A lysine on one helix of the target, flanked by hydrophobic side chains and a turn away from an aspartate, places a positive charge within the site we are studying. The target is the WY domain-containing RxLR effector PexRD54 from Phytophthora, and the binder is a 114-residue nanobody.

Target sequence: MAEKVEDAYHNYWLDIKMEPKTAFRSLHLDESGEKLLADPKFNTWVQYLKTFIDRYPNEKTTVIDGLRDNYHDIALLRMFSAAKNDPSTEKLATDLQSALILKWQDAKKTPEELKRVFVGVPTSGEIIDRYDKLISATRATL

Starting nanobody: QVQLVESGGGLVQVGGSLRLSCVVSGSDFRNAFLGWYRQAPGKRREMVADIYLGSLTSYAGSVKGRFTISRDNAKKTSYLQMNNVKPEDTGVYYCRLTNGRSYWGQGTQVTVSS

In silico complex, binder last:
């Protein structure tokens, strides 16, 4: 019964072309904070995003793009850091960190920029080191 | 040009195992949703499994616990491990990639015999 009600909302949202960032807020995921990745509605939103980009193929977005529409990178790093302490969300948090790092590479961010932006964020040094190694390894393979 | 090429289909005995592969070219594999769908004769194509990143998986209820979807980013390959297959698993299995557009493979036949 709950699944059929959820399917009805998804169909309506798709019909009116509700953007994934609006669906995110309609599910109250912008209020989840550190608990986001453990929230059962997060997977619901991921499935909506998948059906949205299938229905509207000119709308290019990914899960990490939708998260960044609703949370600053600083908040995402704190959230992912907290989620890595929970075995049930560790893998997902790690995968999303990697997705975020690839966005920084695409935007050509420097490690110095990231250090300034993320000063005081727990585990930011580790993630910036991973980023520095990524961009250095990419140059070595070219 | 995005291409999806399935392989690994064939004849398998009830209770047996089969592994399907889908090699993807021409697309950003890492940020895409990867899926497997199937179509039995006279029925609609149905979702079997999908995966985003390495962690967000979904399965049809009829295959949960028996089938496992996975991916290898280095090989740009999606896998569907089919265990304890049943006659109702017979059909054409299609690989799908979704990353702003939906792309489908040509399908691979799986036939479960007793």
């Amino acid at each position: 019964m709950a699944e059929k009600v959820e399917d009805a909302y998804h169909n309506y949202w798709l019909d009116i072309k509700m953007e994934p960032k609006t669906a995110f807020r309609s599910l109250h995921l912008d209020e989840s904070g550190e608990k986001l990745l453990a929230d059962p509605k997060f997977n619901t939103w991921v499935q909506y995003l998948k059906t949205f980009i299938d229905r509207y193929p000119n709308e290019k977005t990914t899960v990490i793009d939708g998260l960044r529409d609703n949370y600053h990178d600083i908040a995402l790093l704190r959230m992912f850091s907290a989620a890595k302490n929970d075995p049930s969300t560790e893998k997902l948090a790690t995968d999303l960190q990697s997705a975020l790092i690839l966005k920084w590479q695409d935007a050509k961010k420097t490690p110095e920029e990231l250090k300034r932006v993320f000063v005081g964020v727990p585990t930011s040094g580790e993630i910036i080191d991973r980023y520095d190694k990524l961009i250095s390894a990419t140059r070595a393979t070219l | 040009q995005v291409q999806l090429v399935e392989s690994g289909g064939g004849l398998v005995q009830v209770g047996g195992s089969l592994r399907l592969s889908c090699v993807v070219s021409g697309s950003d594999f890492r940020n895409a949703f990867l899926g497997w769908y199937r179509q039995a004769p006279g029925k609609r194509r149905e979702m079997v499994a999908d995966i985003y990143l390495g962690s967000l998986t979904s399965y049809a209820g009829s295959v949960k616990g028996r089938f496992t979807i996975s991916r290898d980013n280095a090989k740009k390959t999606s896998y569907l491990q089919m265990n304890n297959v049943k006659p109702e698993d017979t059909g054409v299995y299609y690989c799908r990639l979704t990353n702003g557009r939906s792309y489908w493979g040509q399908g691979t036949q799986v036939t479960v015999s007793s």

All structures here are predicted, and every verdict on binding is computed from them rather than measured. Numbering is sequential along each chain, not by an antibody scheme.

At the start, binder Asp50 forms a salt bridge with that lysine, target Lys50, while binder Arg96 pairs with target Asp54. Phe33 of CDR1 lies against target Val46, Leu49, Lys50 and Ile53, and CDR2 reaches across to target Leu92 and Asp95. Each trial mutates the parent sequence, meaning the best design so far, and is judged against it.

In trial 1, the sequence containing p.Asn31Asp is predicted to bind with about unchanged tightness. Asn31 in CDR1 rests against target Thr62. The variant cannot be placed reliably, so we cannot say what the new charge does. The parent sequence stays.

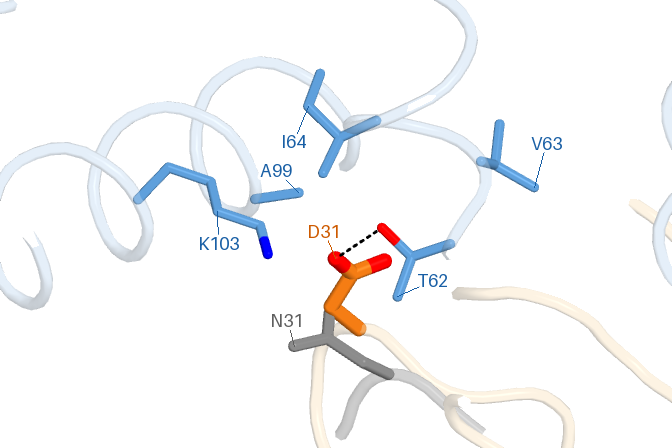
The p.Asn31Asp mutation, with the old side chain gray, the new one orange, and target Thr62, Val63, Ile64 and Ala99 blue. Dashes in these pictures mark polar contacts in a single prediction; a bond that most other predictions lack is treated as absent in the text.

With p.Leu53Ser and p.Ser58Val in trial 2, the binder is expected to bind more tightly. In CDR2, Leu53 lies against target Asp95 and Leu96, whereas Ser53 touches target Leu92 and hydrogen-bonds to Asp95. A hydroxyl plausibly suits that carboxylate better than a hydrocarbon does. Binder position 58 exchanges a hydrogen bond with target Gln47 for packing. The whole pose also shifts, and neither mutation can be credited alone. Both are carried forward.

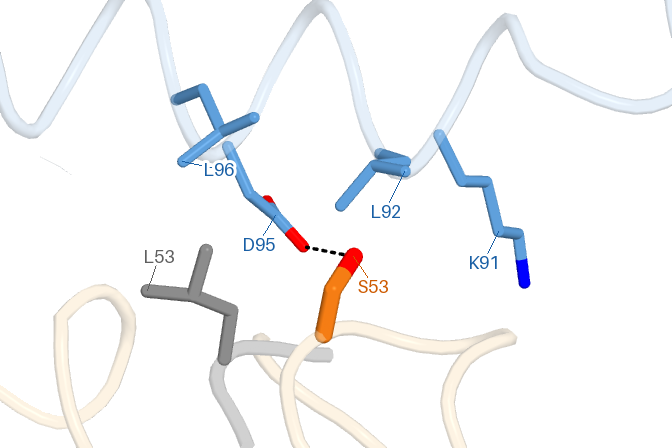
The p.Leu53Ser mutation beside target Lys91, Leu92, Asp95 and Leu96.

With p.Phe33Asn, p.Tyr52Phe and p.Ser53Asn in place in trial 3, the binder is predicted to fall far below the parent sequence. There, Phe33 and Tyr52 together cover target Val46, Leu49, Lys50, Val63, Leu92 and Leu96, and Ser53 bonds to target Asp95. The variant has no dependable pose. Losing the ring at position 33 is a reasonable suspect, but is not tested separately. All three are discarded.

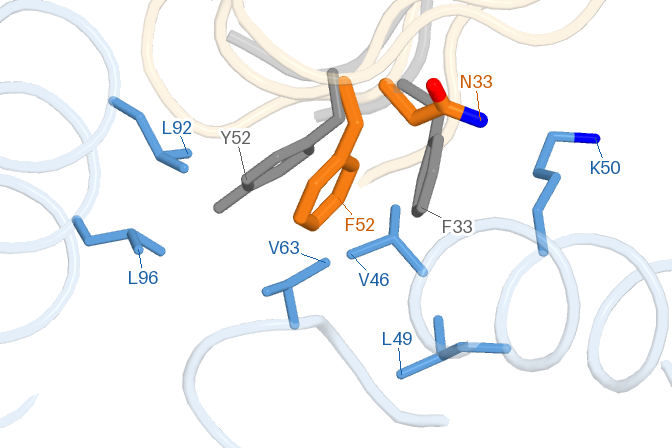
The p.Tyr52Phe and p.Phe33Asn mutations laid onto the earlier pose, near target Val46, Leu49, Lys50, Val63 and Leu92.

Trial 4, combining p.Tyr52Gln and p.Leu56Thr, is computed to be strongly affinity-lowering. Binder Tyr52 contacts target Val63, Leu92 and Leu96, and binder Leu56 contacts target Phe42, Asn43, Val46 and Leu92. Smaller, more polar side chains probably cover this largely nonpolar surface poorly, though the model is too uncertain to show it. Neither is kept.

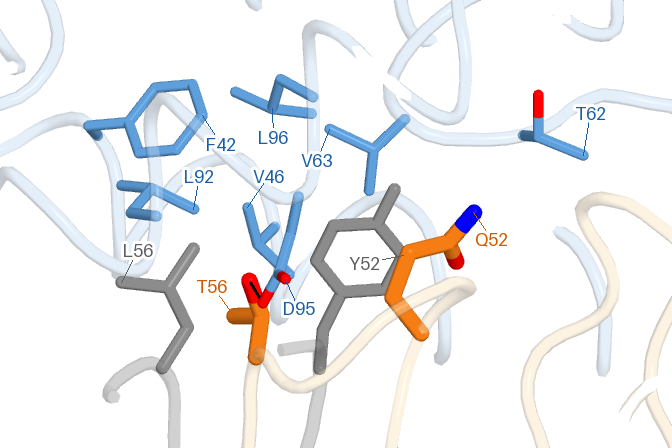
The p.Tyr52Gln and p.Leu56Thr mutations with target Phe42, Val46, Val63, Leu92 and Leu96.

In trial 5, there is reason to expect that p.Val58Ser makes binding neither stronger nor weaker. Both side chains lean on target Gln47, and valine stays. This reversion suggests that the gain in trial 2 owes more to binder Ser53.

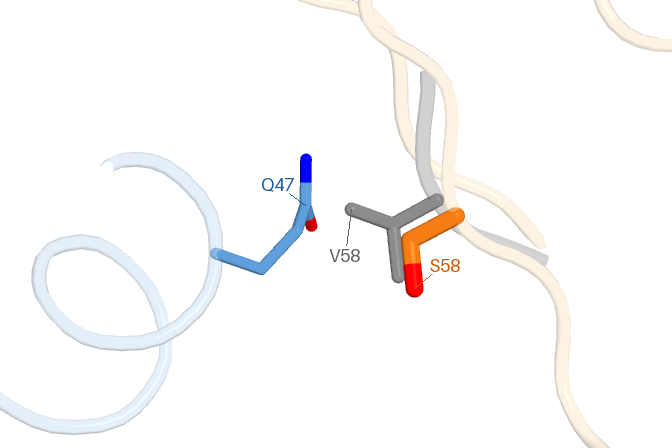
The p.Val58Ser mutation next to target Gln47.

In trial 6, the sequence containing p.Arg30Phe and p.Leu56Ile binds more tightly in the prediction. Binder position 30 trades a hydrogen bond to target Ser98 for ring packing, and Ile56 keeps the same neighbours as leucine. Elsewhere, binder Phe33 reaches target Ile53, binder Tyr52 reaches target Val46, and the backbone of binder Thr57 bonds to target Gln47. The benefit may lie in this general settling. Both mutations are retained.

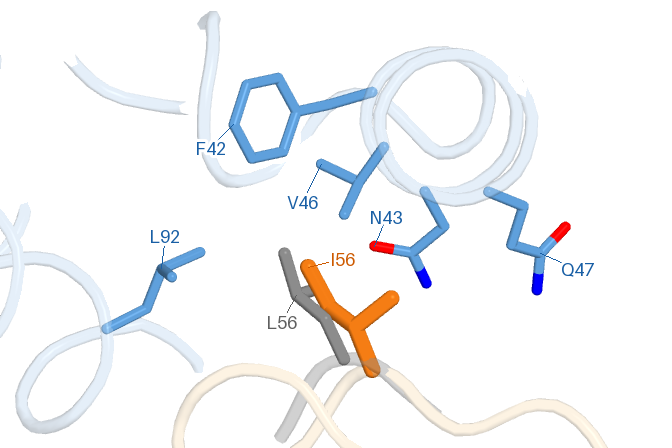
The p.Leu56Ile mutation among target Phe42, Asn43, Val46, Gln47 and Leu92.

Trial 7 returns to p.Asn31Asp, and the binder is expected to bind more tightly. Asn31 by now touches only target Ala99. Asp31 keeps that contact, lies against target Ile64, and hydrogen-bonds to target Thr62 and the backbone of Val63 and Ile64. A carboxylate is a good acceptor for hydroxyls and backbone amides, which probably explains the gain. The mutation is kept. Compare trial 1: the same substitution can fare differently once its surroundings have changed.

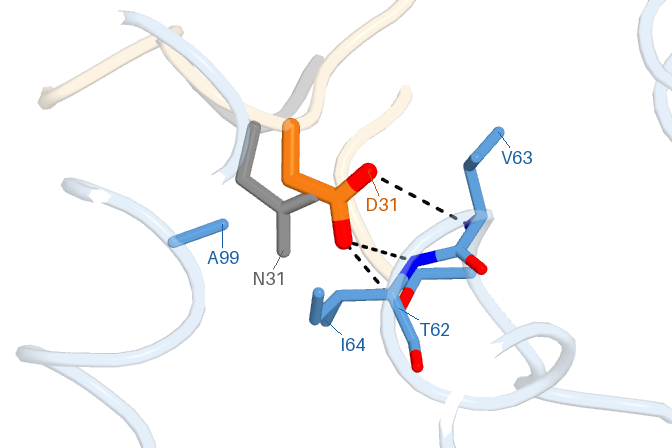
The p.Asn31Asp mutation facing target Thr62, Val63, Ile64 and Ala99.

With p.Ser55Gly in place in trial 8, the modelled binder outperforms the parent sequence. Neither residue has a lasting contact with the target, so the effect appears indirect. Glycine allows backbone angles that serine disfavours, and may help CDR2 settle, since nearby Ser53 gains packing against target Asp95. Gly55 is carried forward.

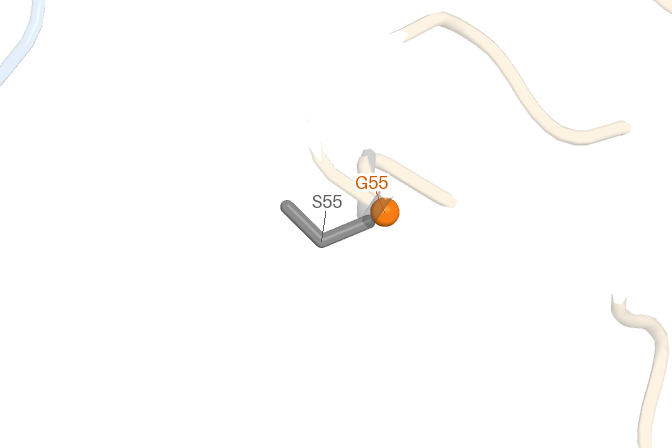
The p.Ser55Gly mutation, with no target residue near enough to draw.

Trial 9, pairing p.Tyr52Phe with p.Gly100Ala, is predicted to be affinity-lowering. Phe52 keeps tyrosine's contacts with target Val46, Val63 and Leu92 and adds Leu96. In CDR3, either residue at position 100 only grazes the target loop around Lys60 and Thr62. These contacts do not explain the loss, and both mutations are dropped.

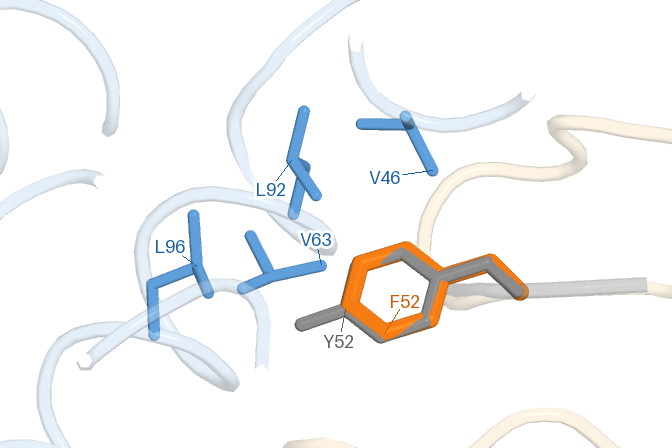
The p.Tyr52Phe mutation with target Val46, Val63, Leu92 and Leu96.

In trial 10, we can expect p.Asp50Trp, p.Val58Ser and p.Arg96Ser together to make binding stronger. Two salt bridges disappear, but notice that each has a drawback: binder Asp50 is also close to target Asp54, and binder Arg96 to target Lys50. Trp50 instead spreads its ring against target Val46, Gln47 and Lys50. Ser58 hydrogen-bonds to target Gln47, and Ser96 makes no persistent contact. Broad packing may be worth more than a cluster of competing charges, although the contributions are not separated. All three enter the parent sequence.

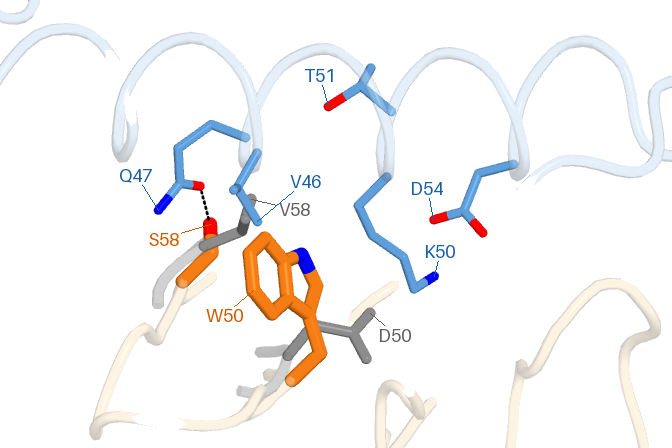
The p.Asp50Trp and p.Val58Ser mutations beside target Val46, Gln47, Lys50 and Asp54.

In trial 11, the sequence containing p.Phe30Ser is predicted to bind about as tightly as before. Phe30 lies on target Ser98 and Leu102, whereas Ser30 touches target Asp95. Binder Asp28 takes up contact with Leu102, perhaps compensating. Phe30 stays, though its ring seems dispensable.

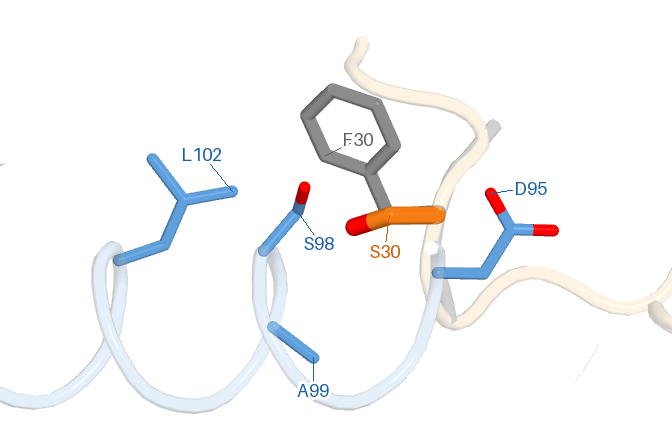
The p.Phe30Ser mutation near target Asp95, Ser98, Ala99 and Leu102.

With p.Thr57Val in trial 12, the binder is expected to bind just as tightly. This CDR2 residue bonds to target Gln47 through its backbone, which valine does equally well. The parent sequence is unchanged.

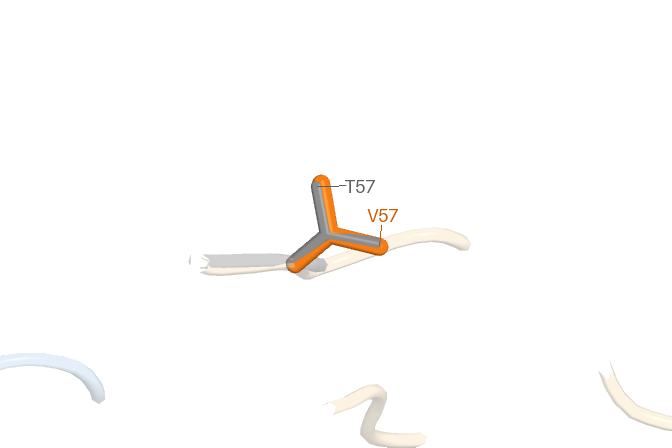
The p.Thr57Val mutation, shown without target residues.

With p.Thr57Arg in place in trial 13, the binder roughly matches the parent sequence in predicted binding. The backbone bond to target Gln47 survives even with a long, charged side chain, suggesting that side-chain identity matters little here. Thr57 remains.

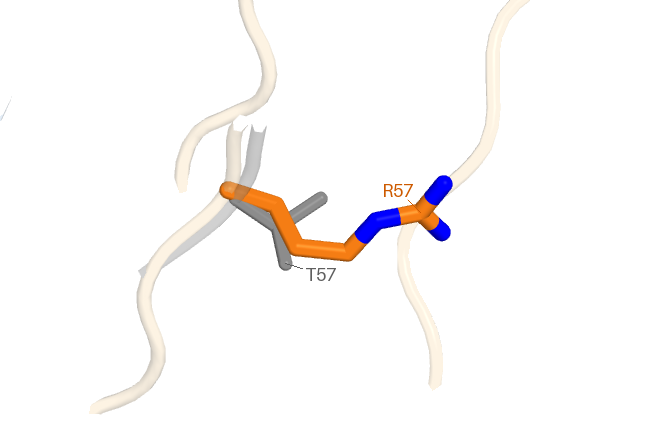
The p.Thr57Arg mutation, with no target residue drawn.

Trial 14, p.Ser58Asn, is computed to be affinity-preserving. Asparagine hydrogen-bonds to target Gln47 as serine does, and its added packing there brings no evident advantage. Ser58 stays.

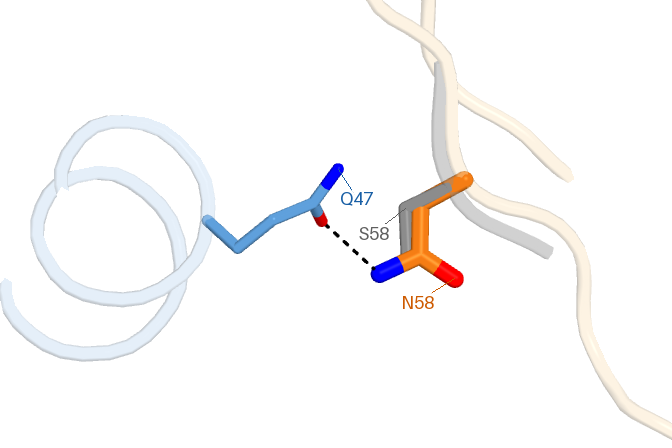
The p.Ser58Asn mutation alongside target Gln47.

In trial 15, there is reason to expect that p.Tyr52Gln makes binding weaker. Glutamine gains a hydrogen bond to target Asp95 but gives up the ring's contacts with target Val63 and Leu92, and binder Ser53 loses its packing against Asp95. The new bond apparently does not repay the lost nonpolar contact. Tyr52 is retained.

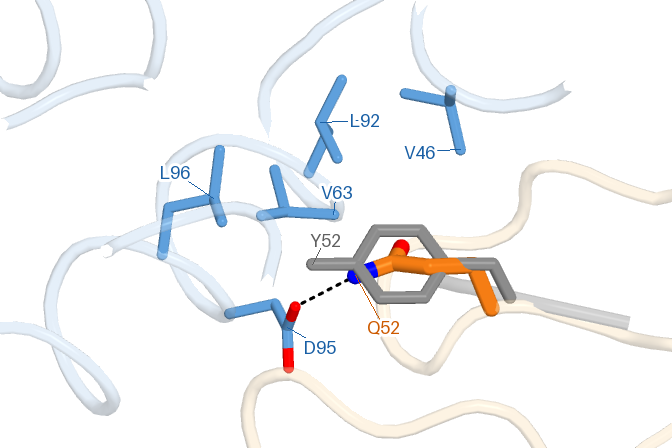
The p.Tyr52Gln mutation among target Val46, Val63, Leu92, Asp95 and Leu96.

In trial 16, the sequence containing p.Asp31Gly and p.Phe33Tyr is predicted to bind more loosely. Glycine loses the hydrogen bonds to target Thr62 and Ile64 and merely brushes Ala99. Tyr33 bonds to the backbone of target Val46 but loses phenylalanine's contact with target Leu49. Either change could be responsible, and neither is kept.

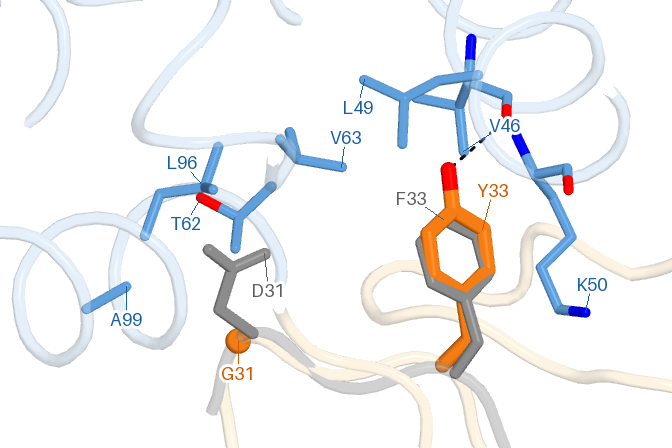
The p.Phe33Tyr and p.Asp31Gly mutations with target Val46, Leu49, Lys50, Thr62, Val63 and Ala99.

The best design is therefore the one from trial 10. It has a confidently modelled interface and is predicted to bind far better than the start. It carries p.Arg30Phe, p.Asn31Asp, p.Asp50Trp, p.Leu53Ser, p.Ser55Gly, p.Leu56Ile and p.Arg96Ser, with position 58 back at its original serine.

Final nanobody: QVQLVESGGGLVQVGGSLRLSCVVSGSDFFDAFLGWYRQAPGKRREMVAWIYSGGITSYAGSVKGRFTISRDNAKKTSYLQMNNVKPEDTGVYYCSLTNGRSYWGQGTQVTVSS

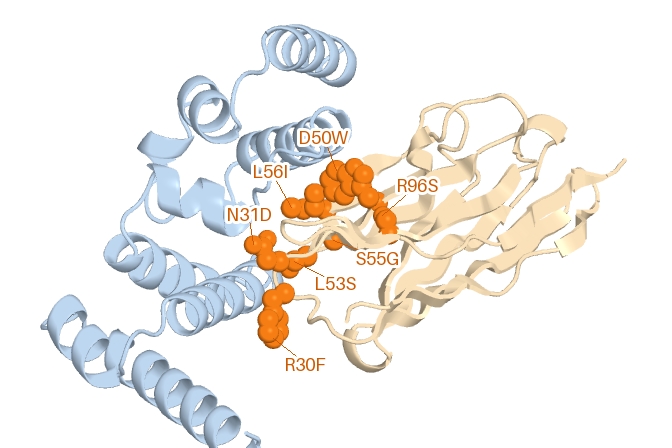
The final complex, with the target pale blue, the binder pale orange, and side chains that differ from the start as orange spheres.

What does this target want from a binder? The predictions favor an aromatic and aliphatic core of Phe33, Trp50, Tyr52 and Ile56, covering target Phe42, Val46, Leu49, Lys50, Val63 and Leu92. Around it they favor short polar side chains: an aspartate at binder position 31 for target Thr62 and the Ile64 backbone, and a serine at 53 for target Asp95, with glycine nearby at 55. In the final model, framework Tyr37 supplies hydrogen bonds to target Lys50 and Asp54.

Binder positions 30, 57 and 58 tolerate the single substitutions tried. The predictions argue against replacing the ring at 52 with a polar amide. More tentatively, because the evidence comes from combined mutations, they also argue against making position 33 polar, removing the side chain at 31, or crowding target Lys50 and Asp54 with charges that attract one while repelling the other.